Client: Which surface of the target does this minibinder cover?

The target is phosphoglycerate mutase from Methylococcaceae: MRSFDRPLRIYLARHGQSELNLQQRISGQADARLSAKGLEQAQALADVLKHETLSAIYSSSLTRATQTAGPAAAMHGLPIQTLDGLREIGLGILEGRHVDERDPEACQLWAARAHDKHRFMVPGAEAYSAFTNRVLSSLEQILANSSGTILLVGHRNTNEVILARLLANDFSGEAEINVKNKYLYAIDWVAKPKVMTIRLGGEHHGRHYPGLRT

The starting binder has 93 residues: SLSDAEVDRLDQAELEALLEEAFRDFLQAAEDYRAILESGDEDLWDERFSDQEAFYKYGYRTQVYIESLNRRFGGGALSDILRELAAIKREFQ

The two are predicted to dock like this:
């Protein structure tokens, strides 16, 4: 059930490129820093938001997410409110590994997970339902305590769940939305939520697209 | 996603619709993955992971739906799709 007593716009971003992304290694909850390119992407995010009046900035507690929020936080004079519940899904023994011909065992596990990511358990990984429960709990806290315009910086799987929850009438707990670094989403949290996609960086930096572009 | 048992309980029309959708999505994922790998741009690594994941996911779904259709209803045309699926998967080894 939605409420209109506190209108809210949510800017939802993924973290920029991390050092593990640059090395083509799986991240999960491994705490990699942003690459040089990731820092540029953080600046691109702040640039797109430079004319907004943000009331709050929330982030996953993983370093790559807080670093991505950093330039926008400095520009708007706001602290970054970190939440452990917004961390990426734990990927257990896959964390830090290549998932290609360089590491065939990891590649096989990655492929098996891709077949059914909601139920396949990589050893040491986080159960999908536990992951979604903590993300949704954090999101509900943010929704309950926020008004105006906020920034939320998360991860691929985290933001997939957040988008599914915000845009679906009856979210089932299983999400399949391909969330990319190059897109920032603006969601108007109203009775019928509306989403707009904004290109970050590159030739089309700052371009707006109606709806959920993936 | 549907388990193998859940897929085997769908009727022929439902399975054919899911197969058409999954194979279309697989072909698109393969095209996207091929393009990203051919670019050689290591700064697009995030897209490589997501394209790779989609490629595996839709490849698997296509295979499961075809195998259920073949097992329960038969069809020579489905063998051509299986050969194409296998050929495309081999391209990325």
């Amino acid at each position: 059930m939605r409420s209109f007593d506190r209108p809210l716009r949510i800017y939802l971003a993924r973290h920029g490129q991390s050092e593990l992304n640059l090395q083509q290694r799986i991240s999960g909850q491994a705490d990699a820093r942003l690459s040089a390119k990731g820092l540029e992407q953080a600046q691109a995010l702040a640039d797109v938001l430079k004319h907004e009046t943000l009331s709050a900035i929330y982030s996953s507690s993983l370093t790559r997410a807080t670093q991505t929020a950093g330039p926008a936080a400095a520009m708007h004079g706001l602290p970054i409110q970190t939440l452990d519940g917004l961390r990426e899904i734990g990927l257990g023994i896959l964390e830090g590994r290549h998932v290609d011909e360089r590491d065939p065992e990891a590649c096989q596990l990655w492929a098996a997970r891709a077949h059914d990511k909601h139920r396949f358990m990589v050893p040491g990984a986080e159960a999908y339902s536990a992951f979604t429960n903590r993300v949704l709990s954090s999101l509900e806290q943010i929704l309950a305590n926020s008004s105006g315009t906020i920034l939320l910086v998360g991860h691929r799987n985290t933001n997939e769940v957040i988008l599914a929850r915000l845009l679906a009438n009856d979210f089932s707990g299983e999400a399949e939305i391909n969330v990319k670094n190059k897109y920032l989403y603006a969601i108007d949290w109203v009775a019928k939520p509306k989403v707009m996609t904004i290109r970050l960086g590159g030739e089309h930096h700052g371009r707006h697209y109606p709806g959920l572009r993936t | 996603s549907l388990s193998d048992a859940e897929v085997d309980r769908l009727d022929q029309a439902e399975l054919e619709a899911l197969l058409e959708e999954a194979f279309r999505d697989f072909l698109q994922a393969a095209e996207d993955y091929r393009a990203i790998l051919e670019s050689g741009d290591e700064d697009l690594w995030d897209e490589r992971f997501s394209d790779q994941e989609a490629f595996y996911k839709y490849g698997y779904r296509t295979q499961v739906y075809i195998e259920s259709l073949n097992r329960r209803f038969g069809g020579g045309a489905l063998s051509d799709i299986l050969r194409e699926l296998a050929a495309i998967k081999r391209e990325f080894q």

Consultant: It covers a patch of loops and helices, mainly with its third helix. There the target's Ile26, Val99 and Trp110 offer nonpolar surface among charged residues such as Arg14 and Arg156. All structures and binding effects here are computed, not measured.

Client: In the first round, does A13G gain or lose affinity?

Consultant: Neither; predicted affinity is conserved. Neither alanine nor glycine at this helix 2 position makes lasting contact with the target. The starting design remains the parent, on which substitutions are made.

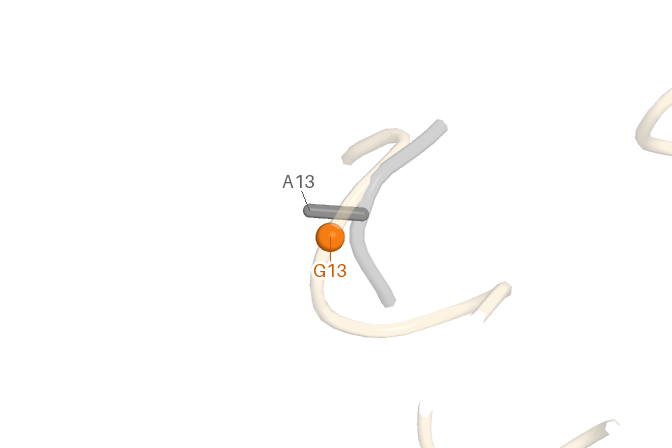
A13G, with no target residue near enough to draw; close-ups show old side chains gray, new ones orange and target residues blue. The close-ups each come from a single predicted structure, whose polar contacts are dashed; the discussion ignores those that don't recur across predictions.

Client: How does R61S affect the bound state?

Consultant: The modelled bound state is greatly stabilised. This helix 3 position trades a salt bridge with target Glu176 for a hydrogen bond to target His115. The binder shifts, and its Glu6 and Glu47 gain salt bridges to target Arg119 and Lys182, respectively. The smaller side chain may allow a better fit. This variant becomes the parent.

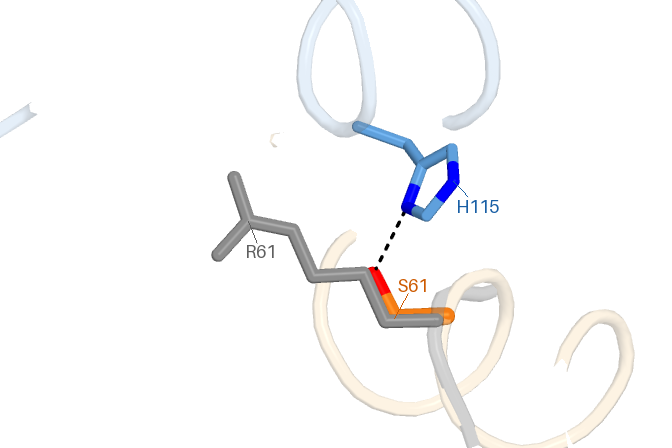
R61S beside target His115.

Client: Does binding rise after E6D?

Consultant: No, predicted binding stays flat. Aspartate is shorter but keeps the negative charge and the salt bridge from helix 1 to target Arg119. The parent retains Glu6.

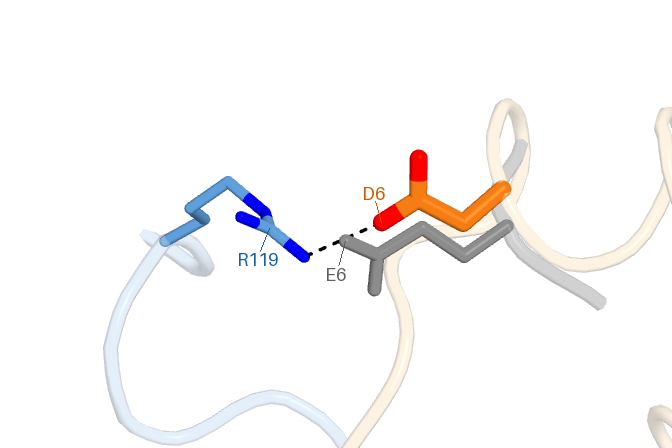
E6D beside target Arg119.

Client: Before I order Q52E, does it hurt binding?

Consultant: Yes, binding is predicted to suffer. Gln52, on binder helix 3, only grazes target Val99 and Asp100. Glutamate presses against Asp100, bringing negative charge close to both it and target Glu101, so repulsion is the likely cause. Gln52 stays.

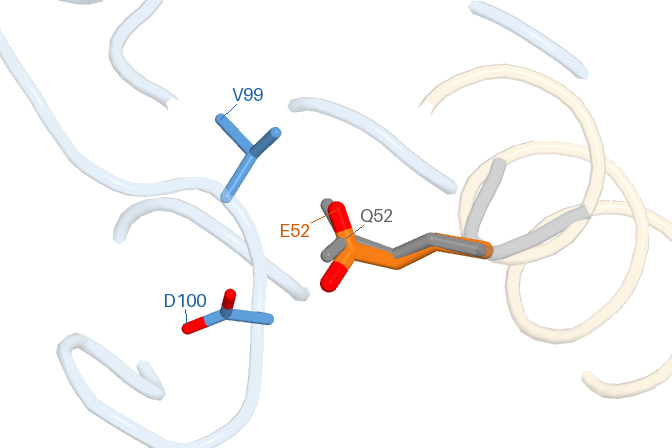
Q52E with target Val99 and Asp100.

Client: Does I66T leave affinity intact?

Consultant: Yes, computed affinity is intact. Neither side chain at this helix 3 position engages the target steadily. Binder Gln52 gains a hydrogen bond to the target's Val99 backbone, while binder Glu53 loses one to target Trp110. The parent is unchanged.

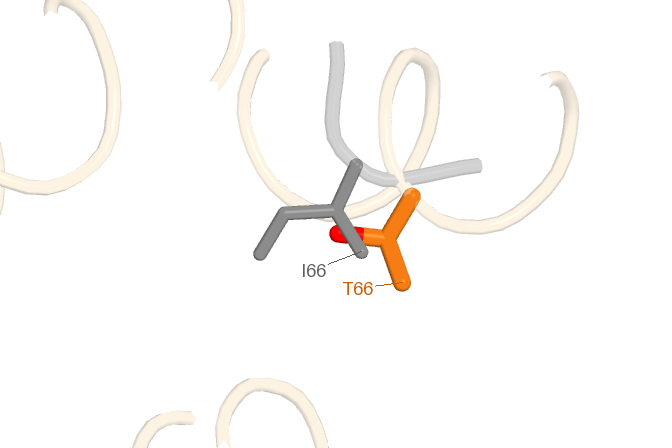
I66T, with no target residue near enough to draw.

Client: Does Y56Q sacrifice binding strength?

Consultant: Yes, a great deal of predicted strength is lost. Tyr56, on binder helix 3, rests against target Asp100 and Cys107 and hydrogen-bonds to target Glu101. With glutamine, the binder has no reliable placement, suggesting that a polar tip cannot replace the broad ring. Tyr56 is kept.

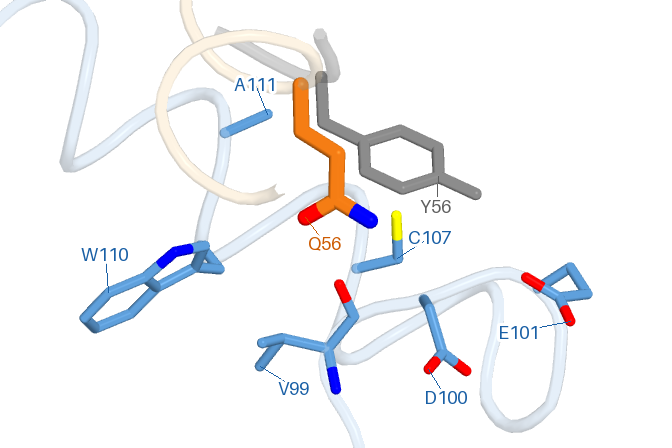
Y56Q among target residues including Asp100, Glu101 and Cys107.

Client: Does Y60L gain or lose affinity relative to the parent?

Consultant: It loses predicted affinity heavily. One helical turn further along, binder Tyr60 lies across target Gln108, Ala111, Ala112 and His115. Leucine leaves the binding arrangement uncertain; although hydrophobic, its branched side chain probably cannot cover that helical surface as a flat ring does. Tyr60 stays.

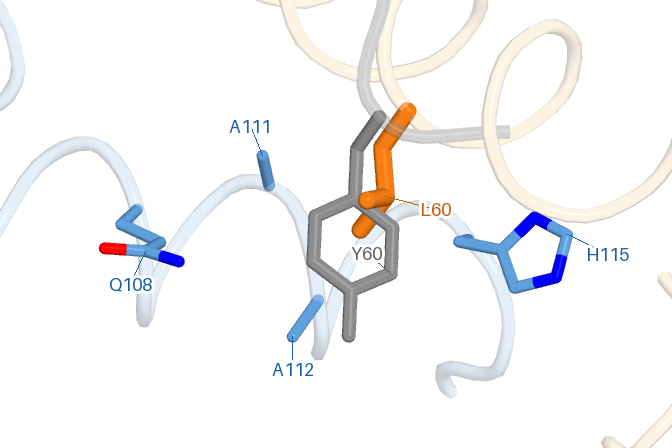
Y60L with target Gln108, Ala111, Ala112 and His115.

Client: How would you characterise the impact of S3V?

Consultant: The modelled bound state is strongly destabilised. Ser3, in the binder's opening loop, only brushes target Asp116 and Arg119, yet the valine variant cannot be placed with confidence. Such light contacts do not explain the size of the loss, though serine may help shape the loop. It is retained.

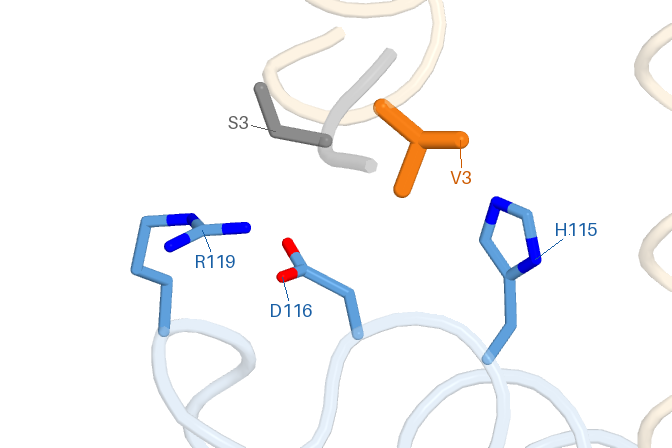
S3V near target His115, Asp116 and Arg119.

Client: Does binding rise with S61Y?

Consultant: No, it is predicted to fall sharply. Serine's hydrogen bond to target His115 gives way to a glancing contact. The binder shifts, losing contacts between its Ser1 and target Arg119 and between its Asp46 and target Lys180. The ring seems too bulky here, and the parent keeps Ser61.

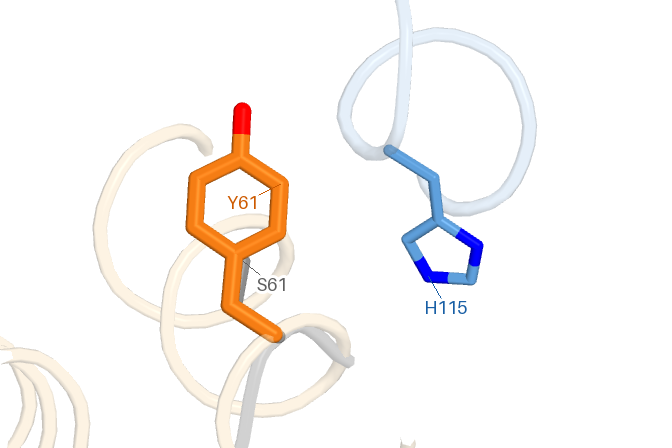
S61Y beside target His115.

Client: Before F49V goes on the order sheet, does it hurt binding?

Consultant: Yes, predicted binding suffers. Phe49 reaches from binder helix 3 to target Ile26 and Trp110, whereas valine holds no contact. It is presumably too short to reach this nonpolar patch, so Phe49 stays.

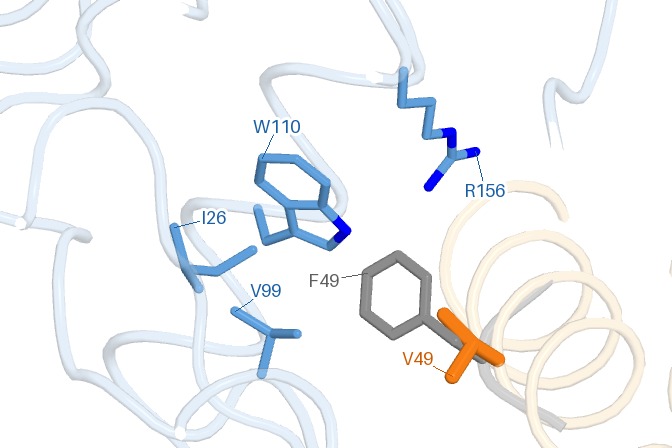
F49V with target Ile26, Val99, Trp110 and Arg156.

Client: Is affinity intact after W45N?

Consultant: Yes, it is expected to hold. Trp45, early in binder helix 3, leans on target Gln17, Asn21 and Asn181. Asparagine instead hydrogen-bonds to the target's Gln24 and Asn21 backbone, which may compensate for the lost ring in these polar surroundings. The substitution is not carried forward.

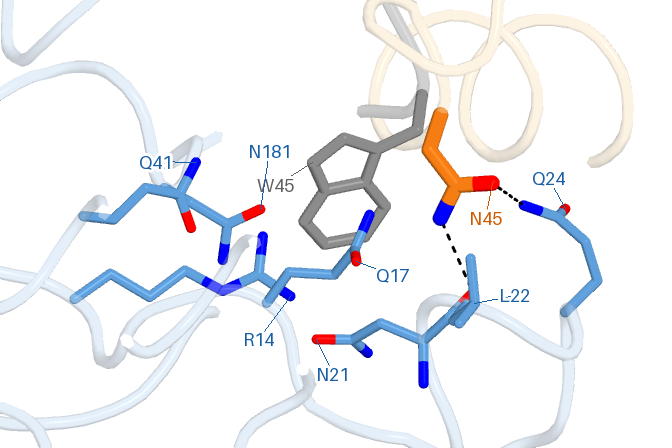
W45N among target residues including Gln17, Asn21, Gln24 and Asn181.

Client: Does W45Y sacrifice strength?

Consultant: No, predicted strength is preserved. Like tryptophan, tyrosine sits against target Gln17 and Asn181; it also meets target Lys37 and hydrogen-bonds to target Gln41 and Asn181. This site apparently accepts different mixtures of packing and hydrogen bonding. The parent keeps Trp45.

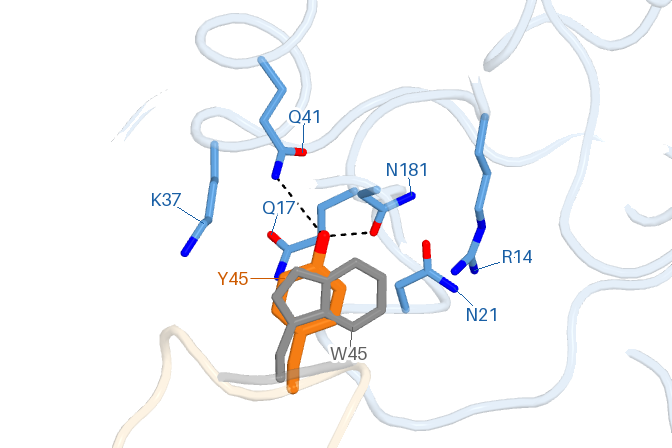
W45Y among target residues including Gln17, Lys37, Gln41 and Asn181.

Client: Does F92R gain or lose affinity?

Consultant: It loses much of its predicted affinity. Phe92, on binder helix 4, scarcely reaches target Glu101, yet arginine leaves no dependable bound arrangement. The interface contacts do not account for this; perhaps phenylalanine supports the binder's own fold. It stays.

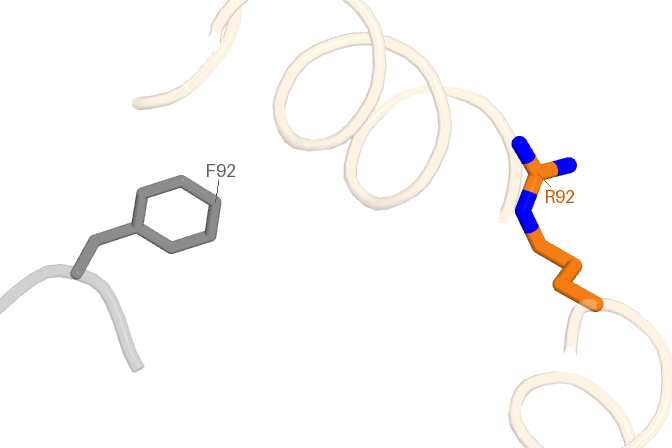
F92R, with no target residue near enough to draw.

Client: What does S61H do to the bound state?

Consultant: The computed bound state is greatly destabilised. Histidine still hydrogen-bonds to target His115, at its backbone, but the binder moves. Its Glu6 loses target Arg119, and its Asp46 loses target Lys180 and Asn181. Arginine, tyrosine and histidine all trail serine, suggesting that small size matters here. Ser61 remains.

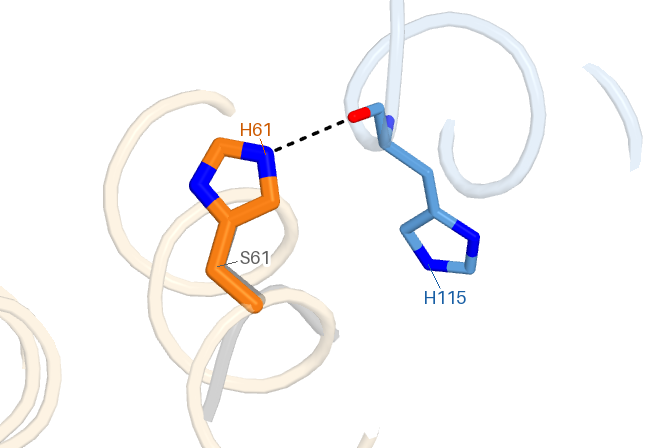
S61H beside target His115.

Client: Does binding rise in the L19I round?

Consultant: Yes, predicted binding rises. Neither isomer at this helix 2 position contacts the target steadily, so the effect is probably indirect, perhaps through helix packing. Binder Ser1 gives up a backbone hydrogen bond to target Arg119 and settles against target His115, bonding to its backbone. Binder Gln52 also bonds to the target's Val99 backbone. This variant becomes the parent.

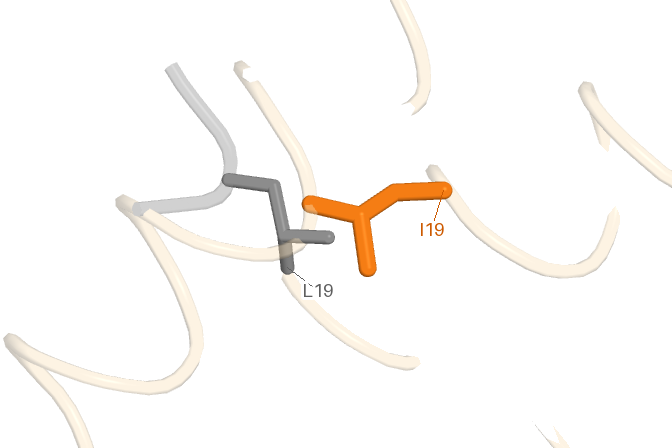
L19I, with no target residue near enough to draw.

Client: Before I order Y65I, would it hurt binding?

Consultant: Yes, binding is predicted to suffer badly. Tyr65, on binder helix 3, lies against target His115, and with isoleucine no convincing complex emerges. A branched aliphatic side chain may be a poor substitute for contact between rings. Tyr65 is kept.

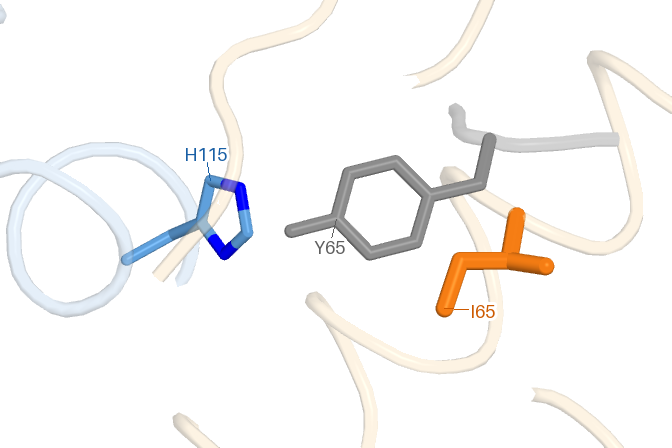
Y65I beside target His115.

Client: Does Q52F leave affinity intact?

Consultant: Yes, modelled affinity is intact. Glutamine's hydrogen bond to the target's Val99 backbone is exchanged for ring contact with target Asp100, while binder Trp45 moves from target Gln17 and Asn21 to Gln24 and Arg25. Alongside Q52E, this suggests that avoiding negative charge matters more than keeping that bond. The parent stands.

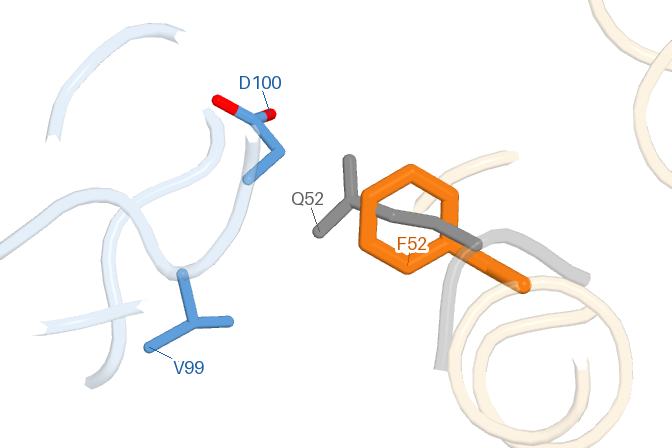
Q52F with target Val99 and Asp100.

Client: Which design is best overall?

Consultant: The one carrying R61S and L19I, with a confidently modelled interface and far better predicted binding than the start: SLSDAEVDRLDQAELEALIEEAFRDFLQAAEDYRAILESGDEDLWDERFSDQEAFYKYGYSTQVYIESLNRRFGGGALSDILRELAAIKREFQ

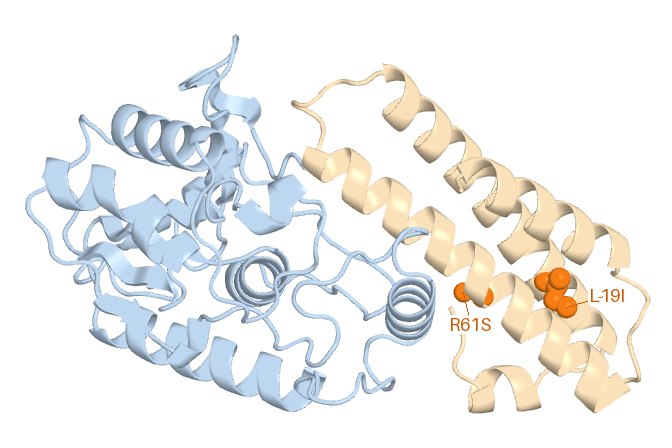
The final complex, with the target pale blue, the binder pale orange and the side chains from R61S and L19I as orange spheres.

Client: What does this target want from a binder?

Consultant: The predictions favour aromatic side chains along binder helix 3: Phe49 against target Ile26 and Trp110, Tyr56 against target Asp100 and Cys107, and Tyr60 and Tyr65 around target His115. They also favour a small hydrogen-bonding residue, serine, at binder position 61.

Binder Asp43, Asp46, Glu47 and Glu53 pair with target Lys37, Arg14, Lys182 and Arg156, respectively, although no round tests those acids. Binder position 45 tolerates tryptophan, tyrosine or asparagine, and position 52 takes glutamine or phenylalanine. Beyond the main contact helix, the predictions prefer the binder's Ser3, Ile19 and Phe92, despite little or no direct contact.

They argue against bulk at position 61, an acid at 52 beside target Asp100 and Glu101, and trading the rings at 49, 56, 60 or 65 for smaller side chains.